Client: The target is the Bacillaceae protein UPF0751 pXO1-84/BXA0114/GBAA_pXO1_0114, or possibly one domain of it.

Target sequence: MSTILVLGGSNGRTLEKLAKKRDCQVIFHDGKNHGGVKKTFRSVIKKCDVIVIQKGACGHVSIDVAKEYAKKYDVPLLFNQGFGGTGALEMGLKHLKAA

Starting minibinder: NENVDEAEEEIVLLLLDLADRIREFAKKHPKKEIKKFFKKEKKKIKKKRKKIYKKYEVSAKDLDLDISVYDDDGGKLRFRMKVGSISIFFRINQ

Computed backbone of the complex, before any changes:
């Protein structure tokens, strides 16, 4: 089972609904720095197969930390430009199939 | 804020481990037994959460926890696990 981390956006409920239609594990974080993200991102990114960042809806600090750990653990990190939760999941799944 | 991040990470690791163990357990057991396993493990995580919150001096207001299972259409089980800013969603196909 593939694990997709989606960073950014305002509504985990959309991702939850989409995940029930897909055979993948979805991890969501809204991309806001609510008192530190470094250690939690480390643990989550280490366990995921791909990261999709919702561009324009993810804080700059969170993006920088995600890039650091994605590089460290050799996890693909992608930017989604405007398809919301559906677009983010499709981008992640497409990337994993092409690998 | 460092204390909240530390507590969140410890709980996230417990949730990710639980997700893996649910998937492995589901390979060998029917839906009723999976729900029973989940209910028992949820209690253990809530007990560990109390120790973690005490260790890092945080509260449920600082770091909320939701661990839920739902029956989906077609008799499949769907899981939602949330701690702080992290949400984890997956389903079991049986």
């Amino acid at each position: 089972m593939s694990t997709i981390l989606v960073l950014g956006g305002s509504n985990g409920r959309t991702l939850e609904k989409l995940a029930k239609k897909r055979d993948c594990q979805v991890i969501f974080h809204d991309g806001k720095n609510h008192g530190g993200v470094k250690k939690t991102f480390r643990s989550v990114i280490k366990k995921c197969d791909v990261i999709v960042i919702q561009k324009g809806a993810c804080g700059h600090v969170s993006i920088d930390v995600a890039k650091e750990y994605a590089k460290k653990y050799d996890v693909p990190l992608l930017f989604n430009q405007g398809f919301g939760g559906t677009g983010a999941l499709e981008m992640g799944l497409k990337h994993l199939k092409a690998a | 804020n460092e204390n909240v991040d530390e507590a969140e990470e410890e709980i996230v690791l417990l949730l990710l481990d639980l997700a893996d163990r649910i998937r492995e357990f589901a390979k060998k057991h029917p839906k009723k037994e999976i729900k029973k396993f989940f209910k028992k493990e949820k209690k253990k995580i809530k007990k560990k959460r109390k120790k973690i919150y005490k260790k890092y001096e945080v509260s449920a207001k600082d770091l909320d926890l939701d661990i839920s299972v739902y029956d989906d259409d077609g008799g499949k089980l769907r899981f939602r696990m949330k701690v702080g800013s992290i949400s984890i969603f997956f389903r079991i196909n049986q």

How does this 94-residue design sit?

Consultant: The structures and binding effects here are all model predictions, not experimental findings. The binder's third strand pairs with a target strand, its S87 and F89 making backbone hydrogen bonds to target F28 and V26. Its first helix lies along target K39, T40, S43 and K47, while its second strand faces target E16 and K20. This design is our reference until another beats it.

Client: Binder R23, in the first helix, touches target M1 and hydrogen-bonds to Q25. Which direction does predicted affinity move with R23K?

Consultant: Nowhere much, so the reference stays. Lysine, also long and positive, keeps both interactions.

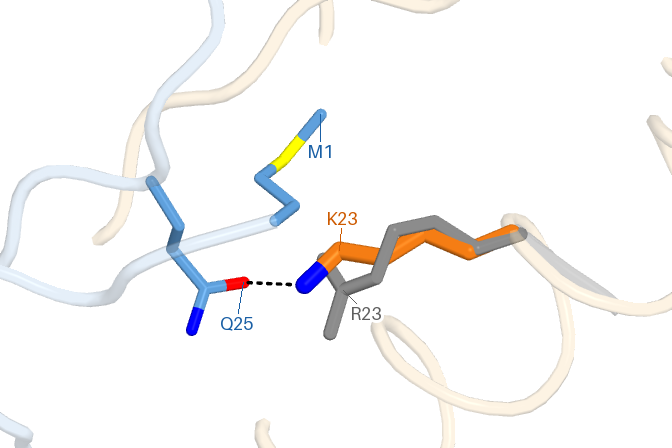
R23K beside target M1 and Q25, with the old side chain gray, the new one orange and target residues blue. The close-ups each come from a single predicted structure, whose polar contacts are dashed; a bond that most other predictions lack is treated as absent in the text.

Client: In that helix, E6 forms a salt bridge with target K39, and L13 rests against target S43. Does the E6D, L13M variant outperform the reference in predicted binding?

Consultant: No, they perform alike, and neither replacement is kept. The shorter acid retains the bridge, while methionine only grazes S43.

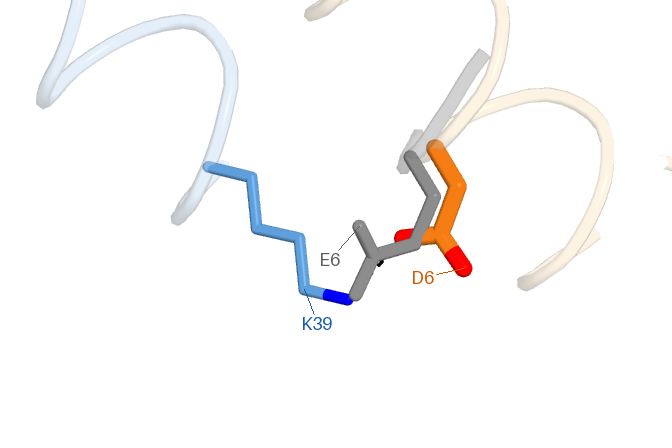
E6D beside target K39.

Client: Second-strand R80 makes a salt bridge to target E16, and third-strand I88 lies against target Q25 and I27. Do R80Y and I88D leave modelled binding intact?

Consultant: No, they impair it severely and are dropped. The binder cannot be placed reliably. Losing the bridge or putting a charge beside nonpolar I27 could be responsible, but this step cannot separate them.

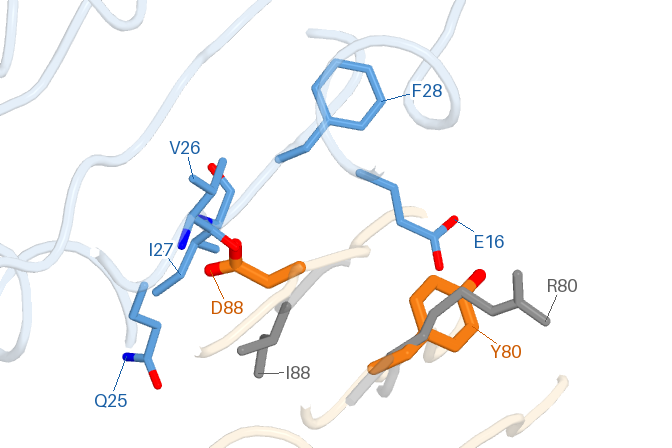
R80Y and I88D laid onto the reference's pose, near target E16 and Q25 to F28.

Client: Third-strand R91 touches target K20 and K21, hydrogen-bonding to the K20 backbone. Comment on whether R91K favors or disfavors predicted binding.

Consultant: It does neither, and R91 stays. Lysine meets target D23 instead, suggesting some latitude at this end of the strand.

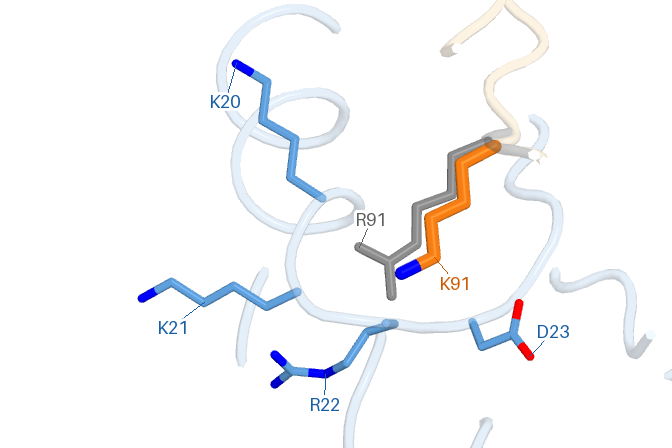
R91K beside target K20 to D23.

Client: First-helix E9 touches target K39, forms a salt bridge with R42 and hydrogen-bonds to S43. Which way does computed affinity move with E9I?

Consultant: Sharply downward, so E9 stays. Isoleucine touches target K39 and T40 but cannot make either polar bond, and binder E8 and L13 lose interactions too. This spot probably needs a hydrogen-bonding side chain.

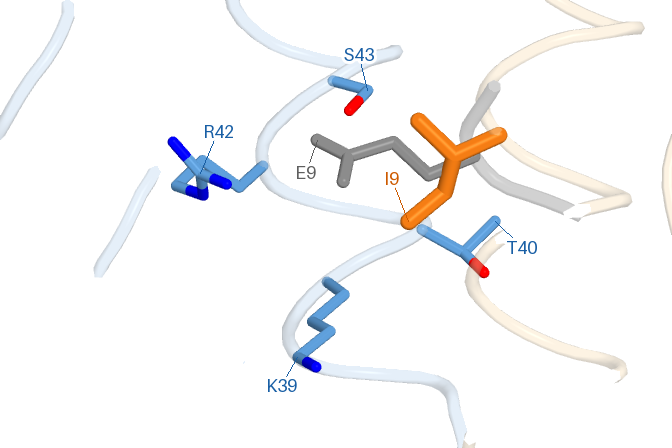
E9I beside target K39, T40, R42 and S43.

Client: A helical turn earlier, D5 touches target G36 and hydrogen-bonds to T40. Is D5M expected to outperform the reference at binding?

Consultant: No, they perform alike, and the reference stands. Methionine gives up the hydrogen bond and only brushes the target's H34 to G36 loop.

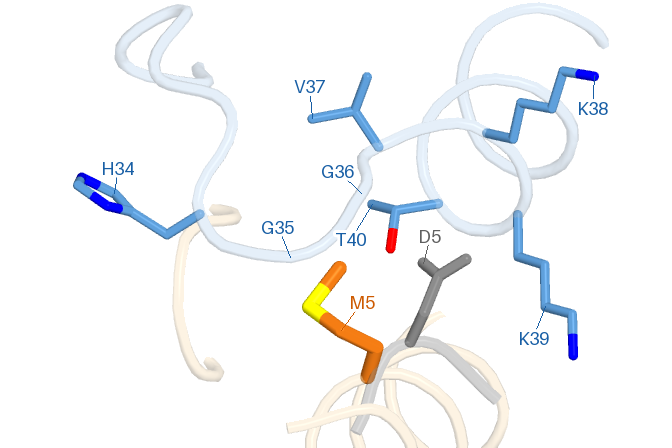
D5M beside target H34 to T40.

Client: Binder E9 still bonds to target R42 and S43, and binder L13 touches S43. Do E9H and L13K leave predicted binding intact?

Consultant: Yes, and they improve it, giving a new reference. Histidine sits against target K39 and T40, hydrogen-bonding to S43 and the K39 backbone, while lysine hardly reaches S43. Binder V12 gains contact with target T40, and binder L16 with S43. Histidine may supply the polar bonding isoleucine lacks, even without the R42 bridge, but neither replacement can be credited alone.

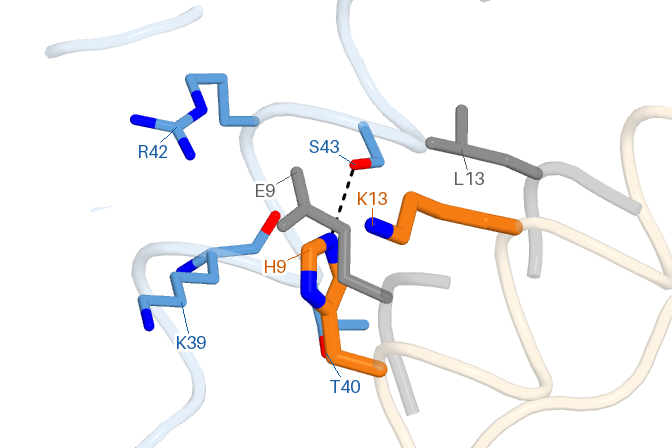
E9H and L13K beside target K39, T40, R42 and S43.

Client: D73, in the binder's first strand, has no lasting target contact. Does D73E favor or disfavor modelled binding?

Consultant: Neither, and it is not kept. Glutamate finds no steady partner either.

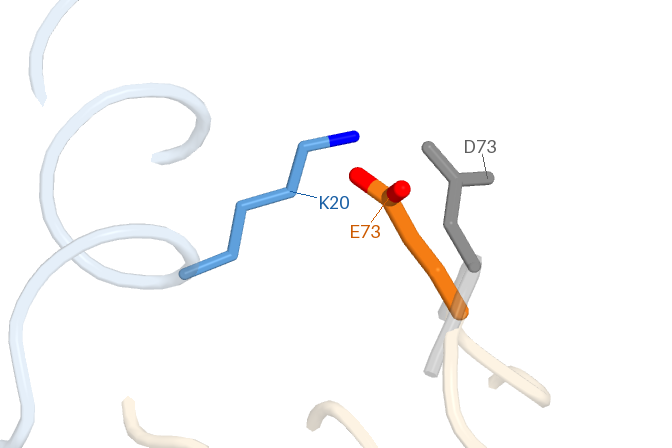
D73E with target K20.

Client: Binder D5 now touches target G36 and hydrogen-bonds to its backbone. Where does predicted affinity move with D5M on this reference?

Consultant: Upward, and M5 joins the reference. Methionine now settles against target H34 and G35. Perhaps the replacements at binder positions 9 and 13 seat the helix so that it reaches this loop better. A neutral replacement can become useful in a new background.

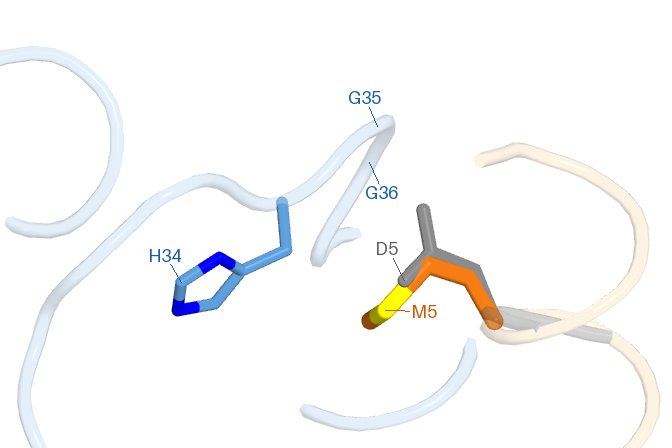
D5M beside target H34, G35 and G36.

Client: Second-strand R78 forms a salt bridge with target E16 and touches K20. Third-strand F89 contacts target G12, E16 and V26. Does the R78L, F89A variant outperform the reference in computed binding?

Consultant: No, they are about level, so neither carries forward. Leucine meets target A19, and alanine touches target L15 while keeping the V26 backbone bond. The ring appears dispensable here, though one replacement could be offsetting the other.

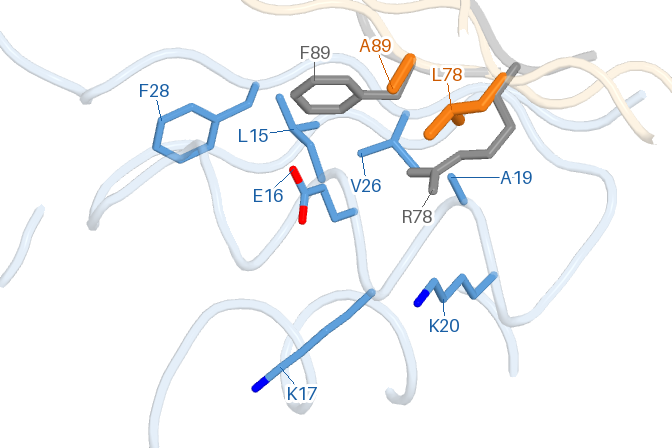
R78L and F89A near target L15, E16, A19, K20 and V26.

Client: With binder F89 still against target G12, E16 and V26, does F89D leave predicted binding intact?

Consultant: No, it impairs binding and is dropped. The backbone bond survives, but aspartate lies close to target E16, where like charges probably repel.

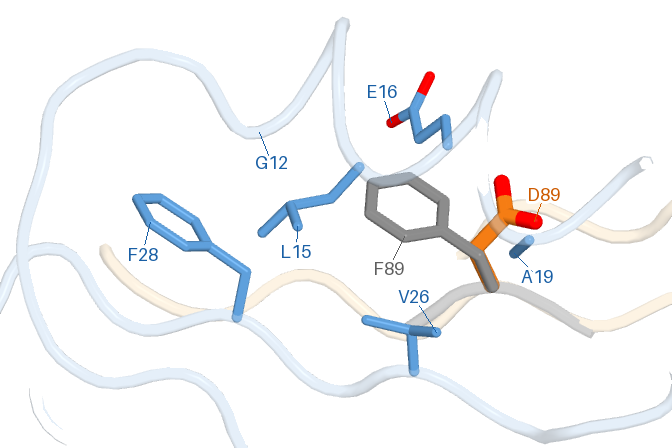
F89D near target G12, L15, E16 and V26.

Client: Binder M5 rests on target H34 and G35. Comment on whether M5L is expected to favor or disfavor binding.

Consultant: It does neither, so M5 stays. Leucine covers the same residues plus G36, suggesting that either nonpolar side chain serves.

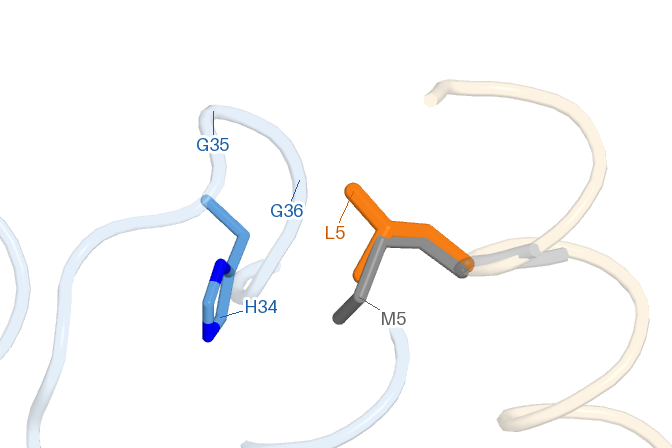
M5L beside target H34, G35 and G36.

Client: Binder S87 pairs with target F28, and binder F89 lies against target G12, E16 and V26. Which direction does modelled affinity move with S87Y and F89R?

Consultant: Far downward, and both are discarded. Their backbone bonds persist, and arginine even forms a salt bridge with E16, although binder I86 loses touch with target I27. These contacts do not readily explain so large a drop.

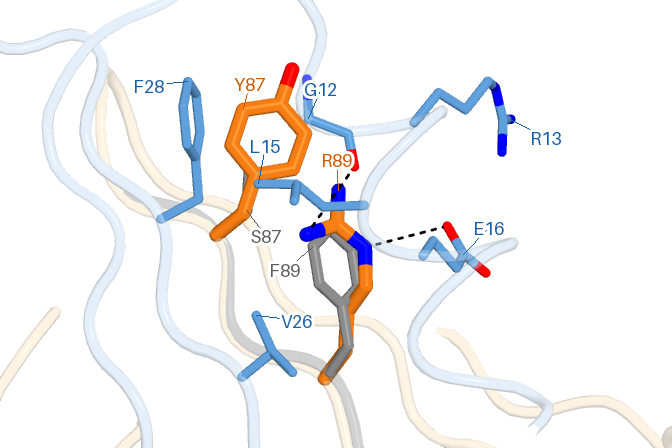
S87Y and F89R near target G12, E16, V26 and F28.

Client: Does F89R alone, replacing that ring beside target E16 and V26, outperform the reference in predicted binding?

Consultant: No, it underperforms, and F89 stays. Arginine keeps the backbone bond and touches E16 without a salt bridge. Since either charge hurts, this partly nonpolar site probably prefers an uncharged residue. The previous step's larger loss suggests that S87Y adds harm, at least alongside F89R.

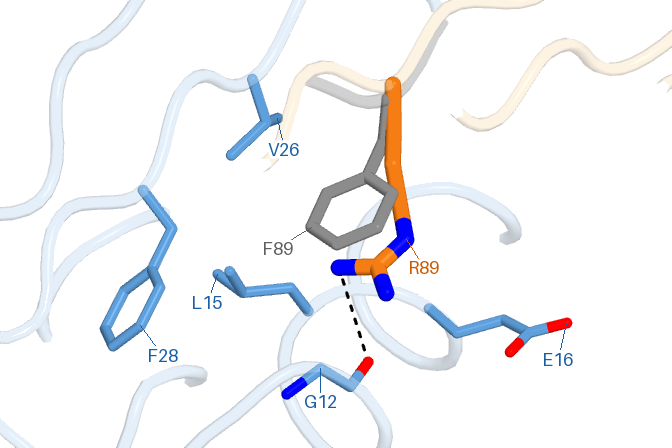
F89R near target G12, L15, E16, V26 and F28.

Client: E2, at the start of the binder's first helix, now just skims target G35. Does E2D leave computed binding intact?

Consultant: Yes, essentially untouched, and the reference is unchanged. Aspartate makes the same glancing contact.

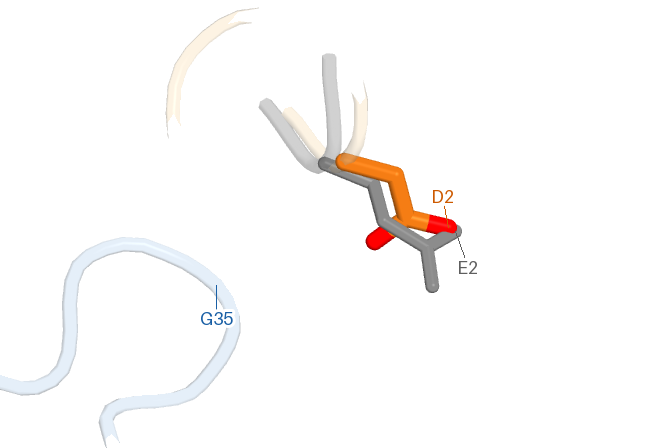
E2D beside target G35.

Client: Binder R78 bonds to the side chain and backbone of target E16 and touches K20. Does R78F favor or disfavor predicted binding?

Consultant: It favors binding and is kept. The ring lies across target E16, A19 and K20. Binder F89 also gains contact with target A19, and binder R91 with target R22. Covering alanine and the carbon stretches of its charged neighbors seems worth more than the lost salt bridge.

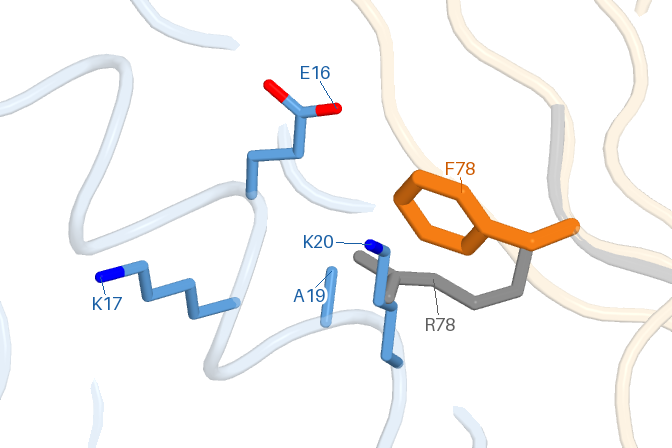
R78F beside target E16, K17, A19 and K20.

Client: Which design is best overall?

Consultant: The one carrying D5M, E9H, L13K and R78F. It is predicted to bind far better than the start, with a confidently modelled interface.

Final sequence: NENVMEAEHEIVKLLLDLADRIREFAKKHPKKEIKKFFKKEKKKIKKKRKKIYKKYEVSAKDLDLDISVYDDDGGKLFFRMKVGSISIFFRINQ

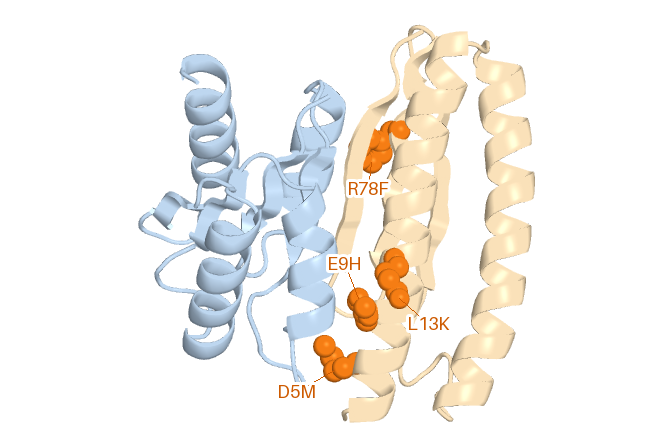
The final complex, with the target pale blue, the binder pale orange and side chains that differ from the start as orange spheres.

Client: What does this target want from a binder?

Consultant: The predictions favor a strand paired with target V26 and F28, with nonpolar binder I86 and I88 over target I27 and an uncharged residue such as phenylalanine at 89. Beside it, they favor an aromatic ring at binder position 78. On the binder's helix, they prefer a hydrogen-bonding residue at 9 that reaches target S43 and, once H9 and K13 are present, methionine or leucine at 5. Salt bridges from binder E6, D20 and R80 to target K39, K47 and E16, respectively, surround these contacts.

Conservative replacements at binder positions 2, 23, 73 and 91 make little predicted difference. The predictions disfavor isoleucine at 9, either charge at 89, especially arginine combined with S87Y, and R80Y together with I88D.